Mutating a minibinder against a Flavobacteriales thiol:disulfide interchange protein

Target sequence: MKKLILGVALCVATMGFSQKTMPSMKLKSLQGKTFSLTDGFNEKDRFYIFSFWATWCVPCIEELESFNELKEDWASKLNYQIVPVSIDDSRGARRIKPLVNGKGWEYDPILLDSNQALKRKLGIANPPYLVIVKNGEVIKTLSGMEPGGAERLLQELSEMK

Starting binder sequence: DDEFLYRLYNYYSGAAVIYNDYYYYYYNNGDKELAEYYDRIYEIYFERLRIVRLLMRLRRKLKQQ

Predicted structure:
Amino acid sequence: MKKLILGVALCVATMGFSQKTMPSMKLKSLQGKTFSLTDGFNEKDRFYIFSFWATWCVPCIEELESFNELKEDWASKLNYQIVPVSIDDSRGARRIKPLVNGKGWEYDPILLDSNQALKRKLGIANPPYLVIVKNGEVIKTLSGMEPGGAERLLQELSEMK
Amino acid sequence: DDEFLYRLYNYYSGAAVIYNDYYYYYYNNGDKELAEYYDRIYEIYFERLRIVRLLMRLRRKLKQQ
């Protein structure tokens, strides 16, 4: 009885805390390539900021616009890459490319979670949501930011070793 | 002043959300002409948001000097 109860509790605990790494999944990008979430984003000591967004999420678009505006200032200050992950379904997905082009975003890749399998696996309820990965480890997650929050995040990451 | 800019940000953000929702509503119901009308209004408010955000960033830089 005690060993069986302990085994069940351990399984529940490991499921709740086993999201220290990105899932072993492959997603297609808007640019037409397939990316492994682990092997495709594994440069040593590079911060990968996975930005979960959708075309219907105005705060998400604001957040990505803020990161886009910061790119020139921060390219030499921090080794990082913004990786947008769209959760738009097939109907909303038609708007992704026109929106990205209209905003002048040069994010590459922009990953497509069209069936929301990655969103569900990570337990993400609502965008905007950020998952920051370094050296294969999820080091930080954020849900939403105040104006100026994108630069504050980059500053925070730049102070980590 | 910063409080005024933050109030403008919240107002334009709310308006942008509303008109983006109207776009999706009419687009999904087959009224492309009305959807495009609300998409244009959304873009006006989103551009105002961008301007407010840029002003907020400029003021932060000036306070640091």

All structures and binding effects described here came from computation rather than measurement.

Round 1 put isoleucine in place of the binder's Ala16, Val17 and Arg60, and glutamate in place of Arg57. With these applied, binding was presumably reduced. The variant could not be placed reliably on the target. Arg57, on the binder's second helix, had formed salt bridges with the target's Asp73 and Glu151, so glutamate may have turned attraction into repulsion, though no mutation was isolated. The starting sequence remained the working design.

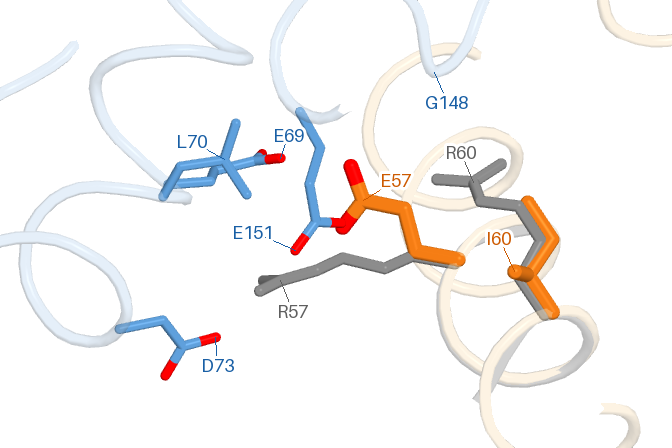
Glutamate at 57 and isoleucine at 60, laid onto the earlier pose near target Asp73, Gly148 and Glu151, with old side chains gray, new ones orange and target residues blue. The close-ups each come from a single predicted structure, whose polar contacts are dashed; only those that persist from model to model count as bonds in the text.

Round 2 put arginine in place of Asp39, histidine in place of Phe46, and tyrosine in place of Leu49 and Arg57, all on the second helix. The predicted outcome was a loss, and the set was dropped. No dependable pose emerged. Possible costs included Asp39's salt bridge to target Arg95 and, again, those of Arg57.

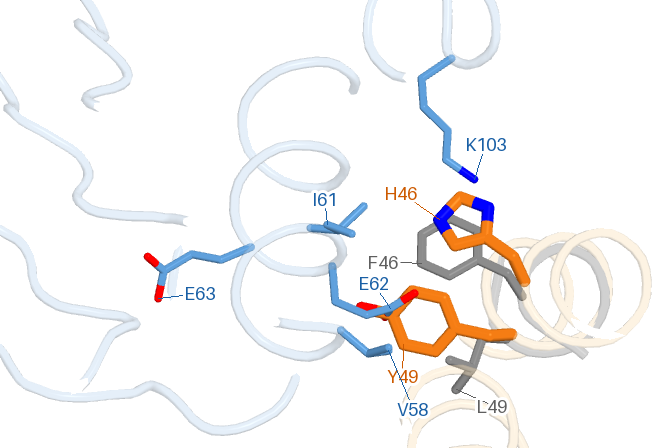
Histidine at 46 and tyrosine at 49, laid onto the earlier pose near target Val58, Ile61, Glu62 and Lys103.

Round 3 tried phenylalanine in place of Tyr23 and leucine in place of Glu43. Binding probably deteriorated, and neither was kept. Tyr23, on the first helix, had rested against target Arg95, while Glu43 had paired with target Lys103. With the variant's pose uncertain, the contacts could not show which mutation mattered.

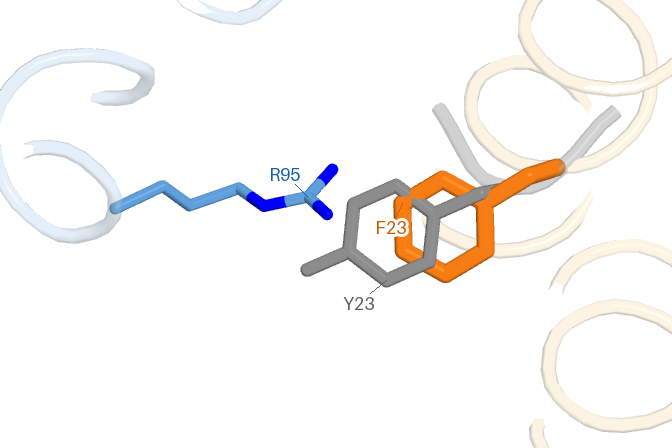
Phenylalanine in place of Tyr23, beside target Arg95.

Round 4 put glutamine in place of Val17 on the first helix. This greatly stabilized the modelled complex, and the variant became the working design. Valine had only leaned on target Val58. Glutamine kept that contact and added hydrogen bonds to the backbone of Trp56 and Val58, suggesting that its longer, amide-tipped side chain reached polar groups that valine could not use. Elsewhere, binder Asn28 gained a hydrogen bond to target Arg91, and binder Tyr6 lost one to Glu146.

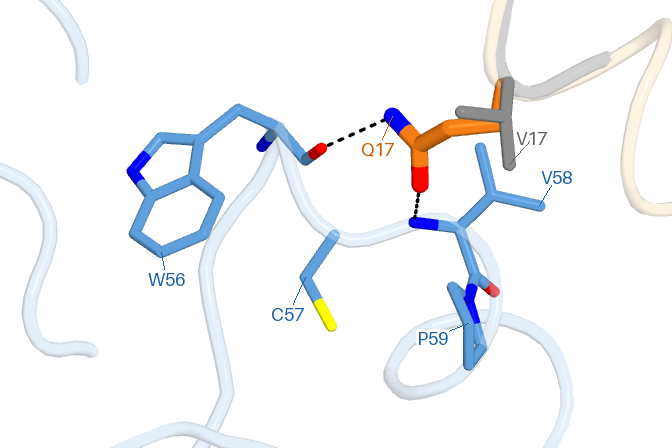
Glutamine in place of Val17, beside target Trp56, Cys57, Val58 and Pro59.

Round 5 combined phenylalanine in place of Tyr19, tryptophan in place of Asn20, and tyrosine in place of Asp39 and Phe46. The computed binding call was a large loss, so the set was discarded. The model found no convincing pose. Asn20, on the first helix, had touched target Val58 and hydrogen-bonded to Arg95 and the Thr55 backbone. Tryptophan may have been too bulky there, but the other mutations could also have contributed.

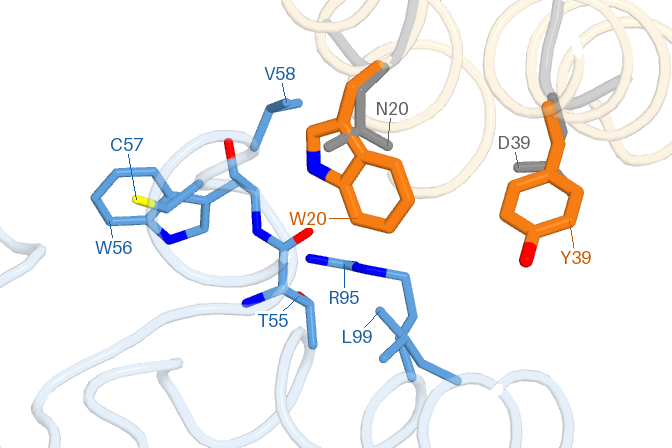
Tryptophan at 20 and tyrosine at 39, near target Thr55, Val58 and Arg95.

Round 6 put leucine in place of Asn20 and lysine in place of Leu49. With these, the binder likely ranked far below the working design, which stood. Its placement was unresolved. Leucine's side chain could not have made Asn20's hydrogen bonds, and Leu49's contact with target Glu62 was also at stake.

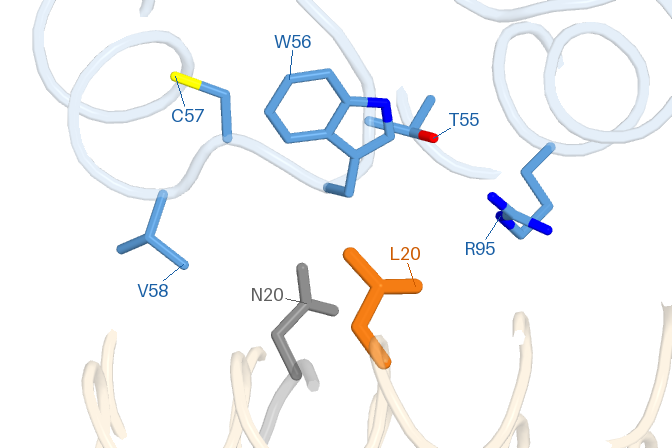
Leucine in place of Asn20, near target Thr55, Val58 and Arg95.

Round 7 tried arginine in place of Tyr6, early in the first helix. Binding was presumably reduced, and tyrosine stayed. Arginine formed a salt bridge with target Glu146 but gave up the ring's contact with Pro147. Binder Ala16 settled against Val58, while Asn28 lost its bond to Arg91. An exposed charge pair may have been worth less than covering the proline.

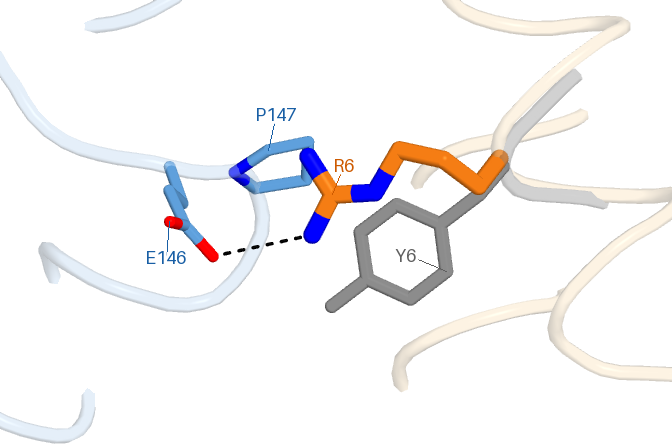
Arginine in place of Tyr6, beside target Glu146 and Pro147.

Round 8 put tyrosine in place of Phe4 and Leu49, tryptophan in place of Asn20, and arginine in place of Met56. The predicted outcome was a large loss, and nothing was carried forward. No pose could be trusted. Binder Met56 had lain against target Pro147, a nonpolar spot that arginine might suit poorly. As in rounds 5 and 6, Asn20 had been replaced, which hinted at its importance without proving it.

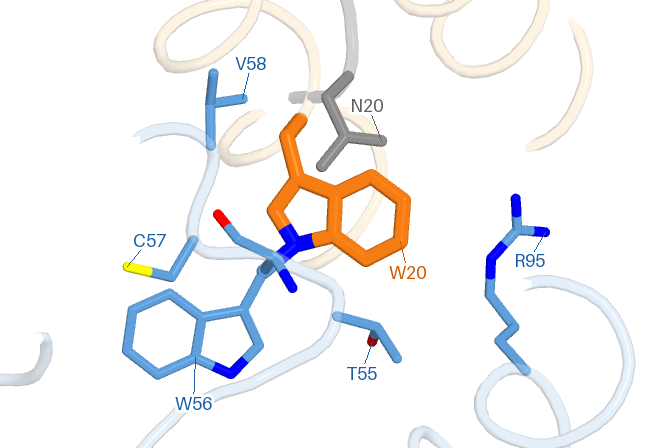
Tryptophan in place of Asn20, near target Thr55, Trp56, Val58 and Arg95.

Round 9 tried tyrosine in place of Arg53 and arginine in place of Lys61. Binding probably deteriorated sharply, and both were dropped. The complex was not modelled with confidence. Arg53, on the second helix, had formed salt bridges with target Glu62 and Glu69, whereas Lys61 had only grazed Asp73. Removing the charge at 53 seemed the likelier cause.

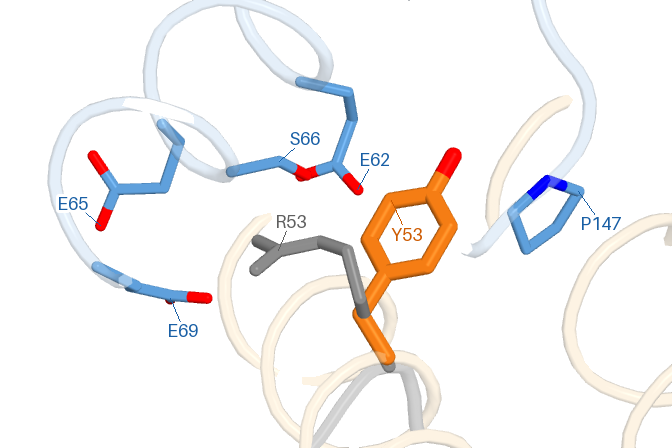
Tyrosine in place of Arg53, laid onto the earlier pose near target Glu62, Glu65, Ser66 and Glu69.

Round 10 put histidine in place of Phe46, this time alone. It stabilized the modelled complex and entered the working design. Phenylalanine had lain against target Val58, Ile61, Glu62 and Lys103. Histidine kept the Lys103 contact and hydrogen-bonded to Glu62 and Glu65, apparently using the acidic edge of this partly hydrophobic patch. The gain came even though binder Tyr24 lost its hold on Thr55, and Asn28 its bond to Arg91.

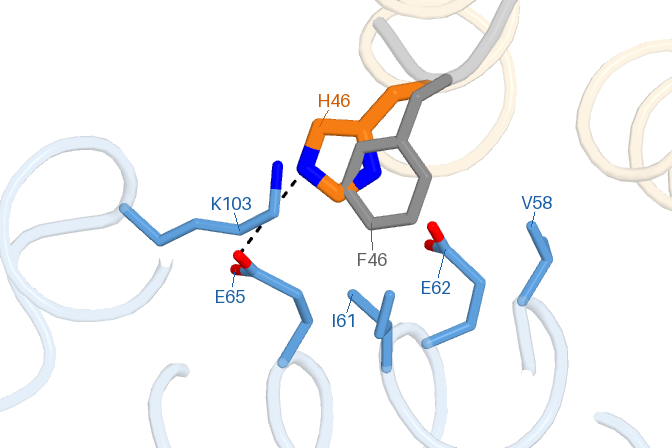
Histidine in place of Phe46, among target Val58, Ile61, Glu62, Glu65 and Lys103.

Round 11 tried glutamate in place of Ala16 on the first helix. The computed call was a large loss, so alanine stayed. Its methyl group had sat against target Val58, and the variant found no reliable pose. A longer, charged side chain may not have fitted so close to that nonpolar residue.

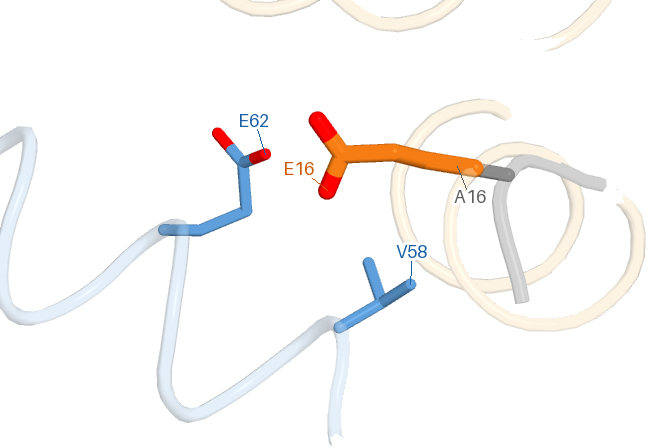
Glutamate in place of Ala16, laid onto the earlier pose near target Val58 and Glu62.

Round 12 put phenylalanine in place of Asn10, Tyr24 and His46, and lysine in place of Arg50. The binder likely ranked above the working design and replaced it. On the first helix, Phe10 reached target Pro147, where asparagine had made no steady contact, and Phe24 extended from Arg95 to Thr55 and Trp56. On the second, the restored Phe46 traded histidine's hydrogen bonds for renewed contact with Val58 and Ile61. Lys50 paired with Glu65, where arginine had merely brushed Glu69. Broader nonpolar contact may have helped, but no single mutation could be credited.

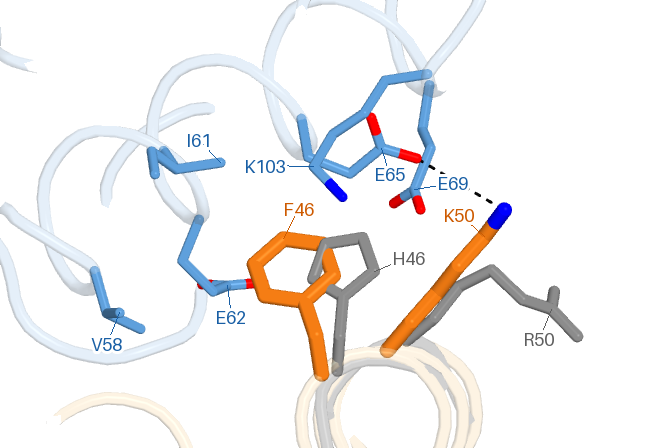
Phenylalanine at 46 and lysine at 50, near target Val58, Ile61, Glu62, Glu65 and Lys103.

Round 13 put phenylalanine in place of Tyr23 and valine in place of Tyr42. Binding was presumably enhanced, and both joined the working design. Phe23 still rested on target Arg95, while Val42, on the second helix, gave up tyrosine's contact with Val58. Elsewhere, binder Tyr27 met Arg95, and Arg53 and Arg60 gained salt bridges to Glu65 and Glu151, respectively. The Asn20 bond to Arg95, the Glu43 bridge to Lys103 and the Phe46 contact with Glu62 disappeared. The mutated residues' own contacts did not explain the gain, which may have come from a shift in how the binder sat.

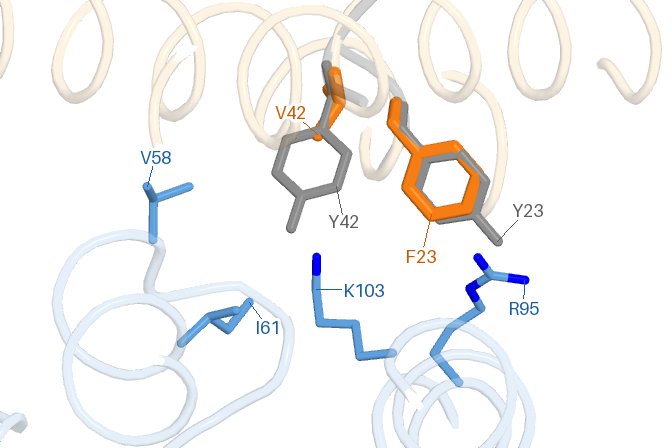
Valine at 42 and phenylalanine at 23, near target Val58, Ile61, Arg95 and Lys103.

Round 14 tried glutamine in place of Asn28 and glutamate in place of Leu49. The predicted outcome was a large loss, and neither was retained. The pose became uncertain. Asn28 had only skimmed target Arg91, but Leu49 had lain against Glu62, so like charges may have clashed there.

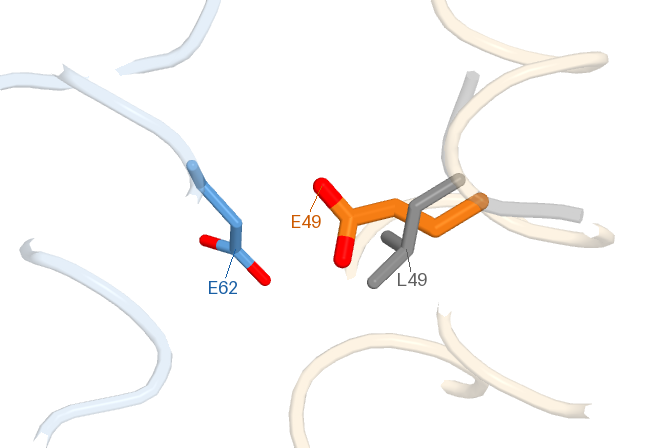
Glutamate in place of Leu49, beside target Glu62.

Round 15 put leucine in place of Phe23 and valine in place of Arg57. Binding probably deteriorated, and the working design stood. Leucine preserved the contact with target Arg95. Valine, short and uncharged, lost arginine's contact with Leu70 and its salt bridges to Asp73 and Glu151, making position 57 the more plausible cause.

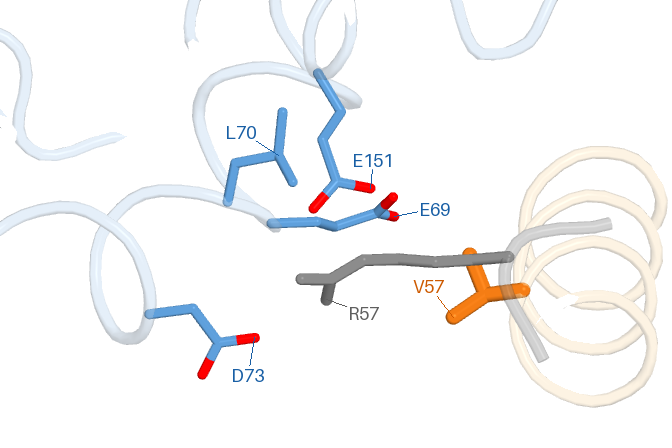
Valine in place of Arg57, near target Glu69, Leu70, Asp73 and Glu151.

Round 16 tried glutamine in place of Asp39. This left the modelled complex about as stable as before and was not adopted. Both residues made only glancing contact with target Arg95, so the negative charge apparently mattered little by this stage. Binder Asn28 picked up a backbone hydrogen bond to Arg91 without evident benefit.

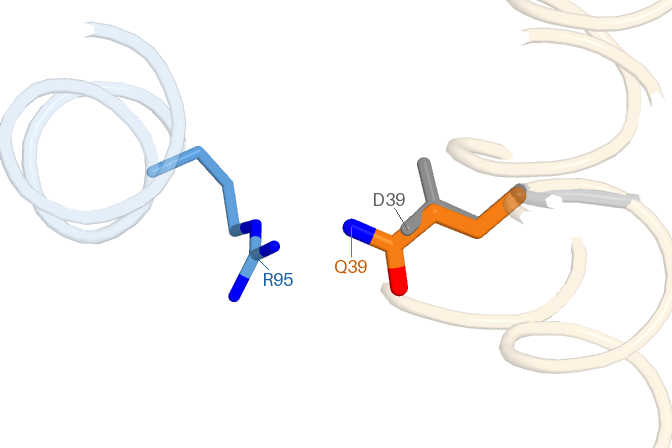
Glutamine in place of Asp39, beside target Arg95.

Round 17 put leucine in place of Tyr27, late in the first helix. The computed call was essentially no change, and tyrosine stayed. Either side chain lay along target Arg95, suggesting that nonpolar bulk sufficed without a ring or hydroxyl.

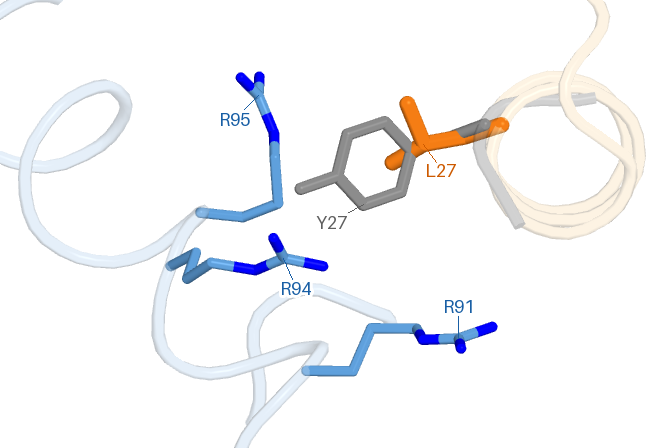
Leucine in place of Tyr27, near target Arg91, Arg94 and Arg95.

Round 18 tried lysine in place of Ala16. The binder likely ranked far below the working design, and the mutation was dropped. Alanine's snug contact with target Val58 gave way to an unresolved pose. Since both charges had fared badly here, as had the set containing isoleucine, limited room was a plausible explanation.

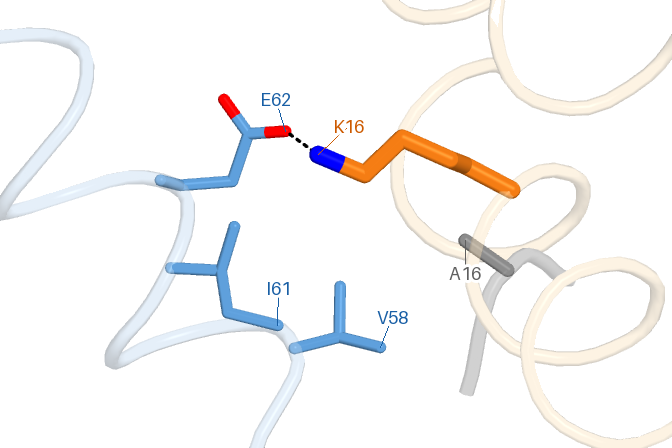
Lysine in place of Ala16, near target Val58, Ile61 and Glu62.

The best design was the one from round 13, predicted to bind far better than the start and modelled with a confident interface. Its binder differed from the start at Phe10, Gln17, Phe23, Phe24, Val42 and Lys50.

Final binder sequence: DDEFLYRLYFYYSGAAQIYNDYFFYYYNNGDKELAEYYDRIVEIYFERLKIVRLLMRLRRKLKQQ

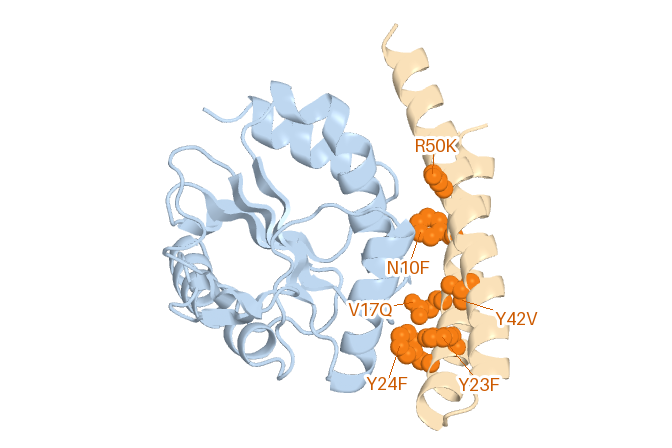
The whole final complex, with the target pale blue, the binder pale orange and side chains that differ from the start as orange spheres.

Overall, the predictions favored a close fit around the target's Thr55 to Val58 stretch: a small alanine at binder position 16, and Gln17 and Asn20 bonding to the target backbone. Gln17 was the clearest single gain. They also favored nonpolar contact from binder Tyr6, Tyr9, Phe10 and Met56 around target Pro147, and from positions 23, 24 and 27 along Arg95. Position 46 accepted phenylalanine or histidine, while Leu49 lay against Glu62.

On the second helix, the predictions favored positive charge facing the target's acidic residues, chiefly Arg53 toward Glu62, Glu65 and Glu69, and Arg57 toward Asp73 and Glu151, with Arg60 and Lys61 alongside. They disfavored long, charged side chains at 16 and arginine at 6. Replacing Asn20, Leu49, Arg53 or Arg57 also looked best avoided, although those positions were only ever changed together with others.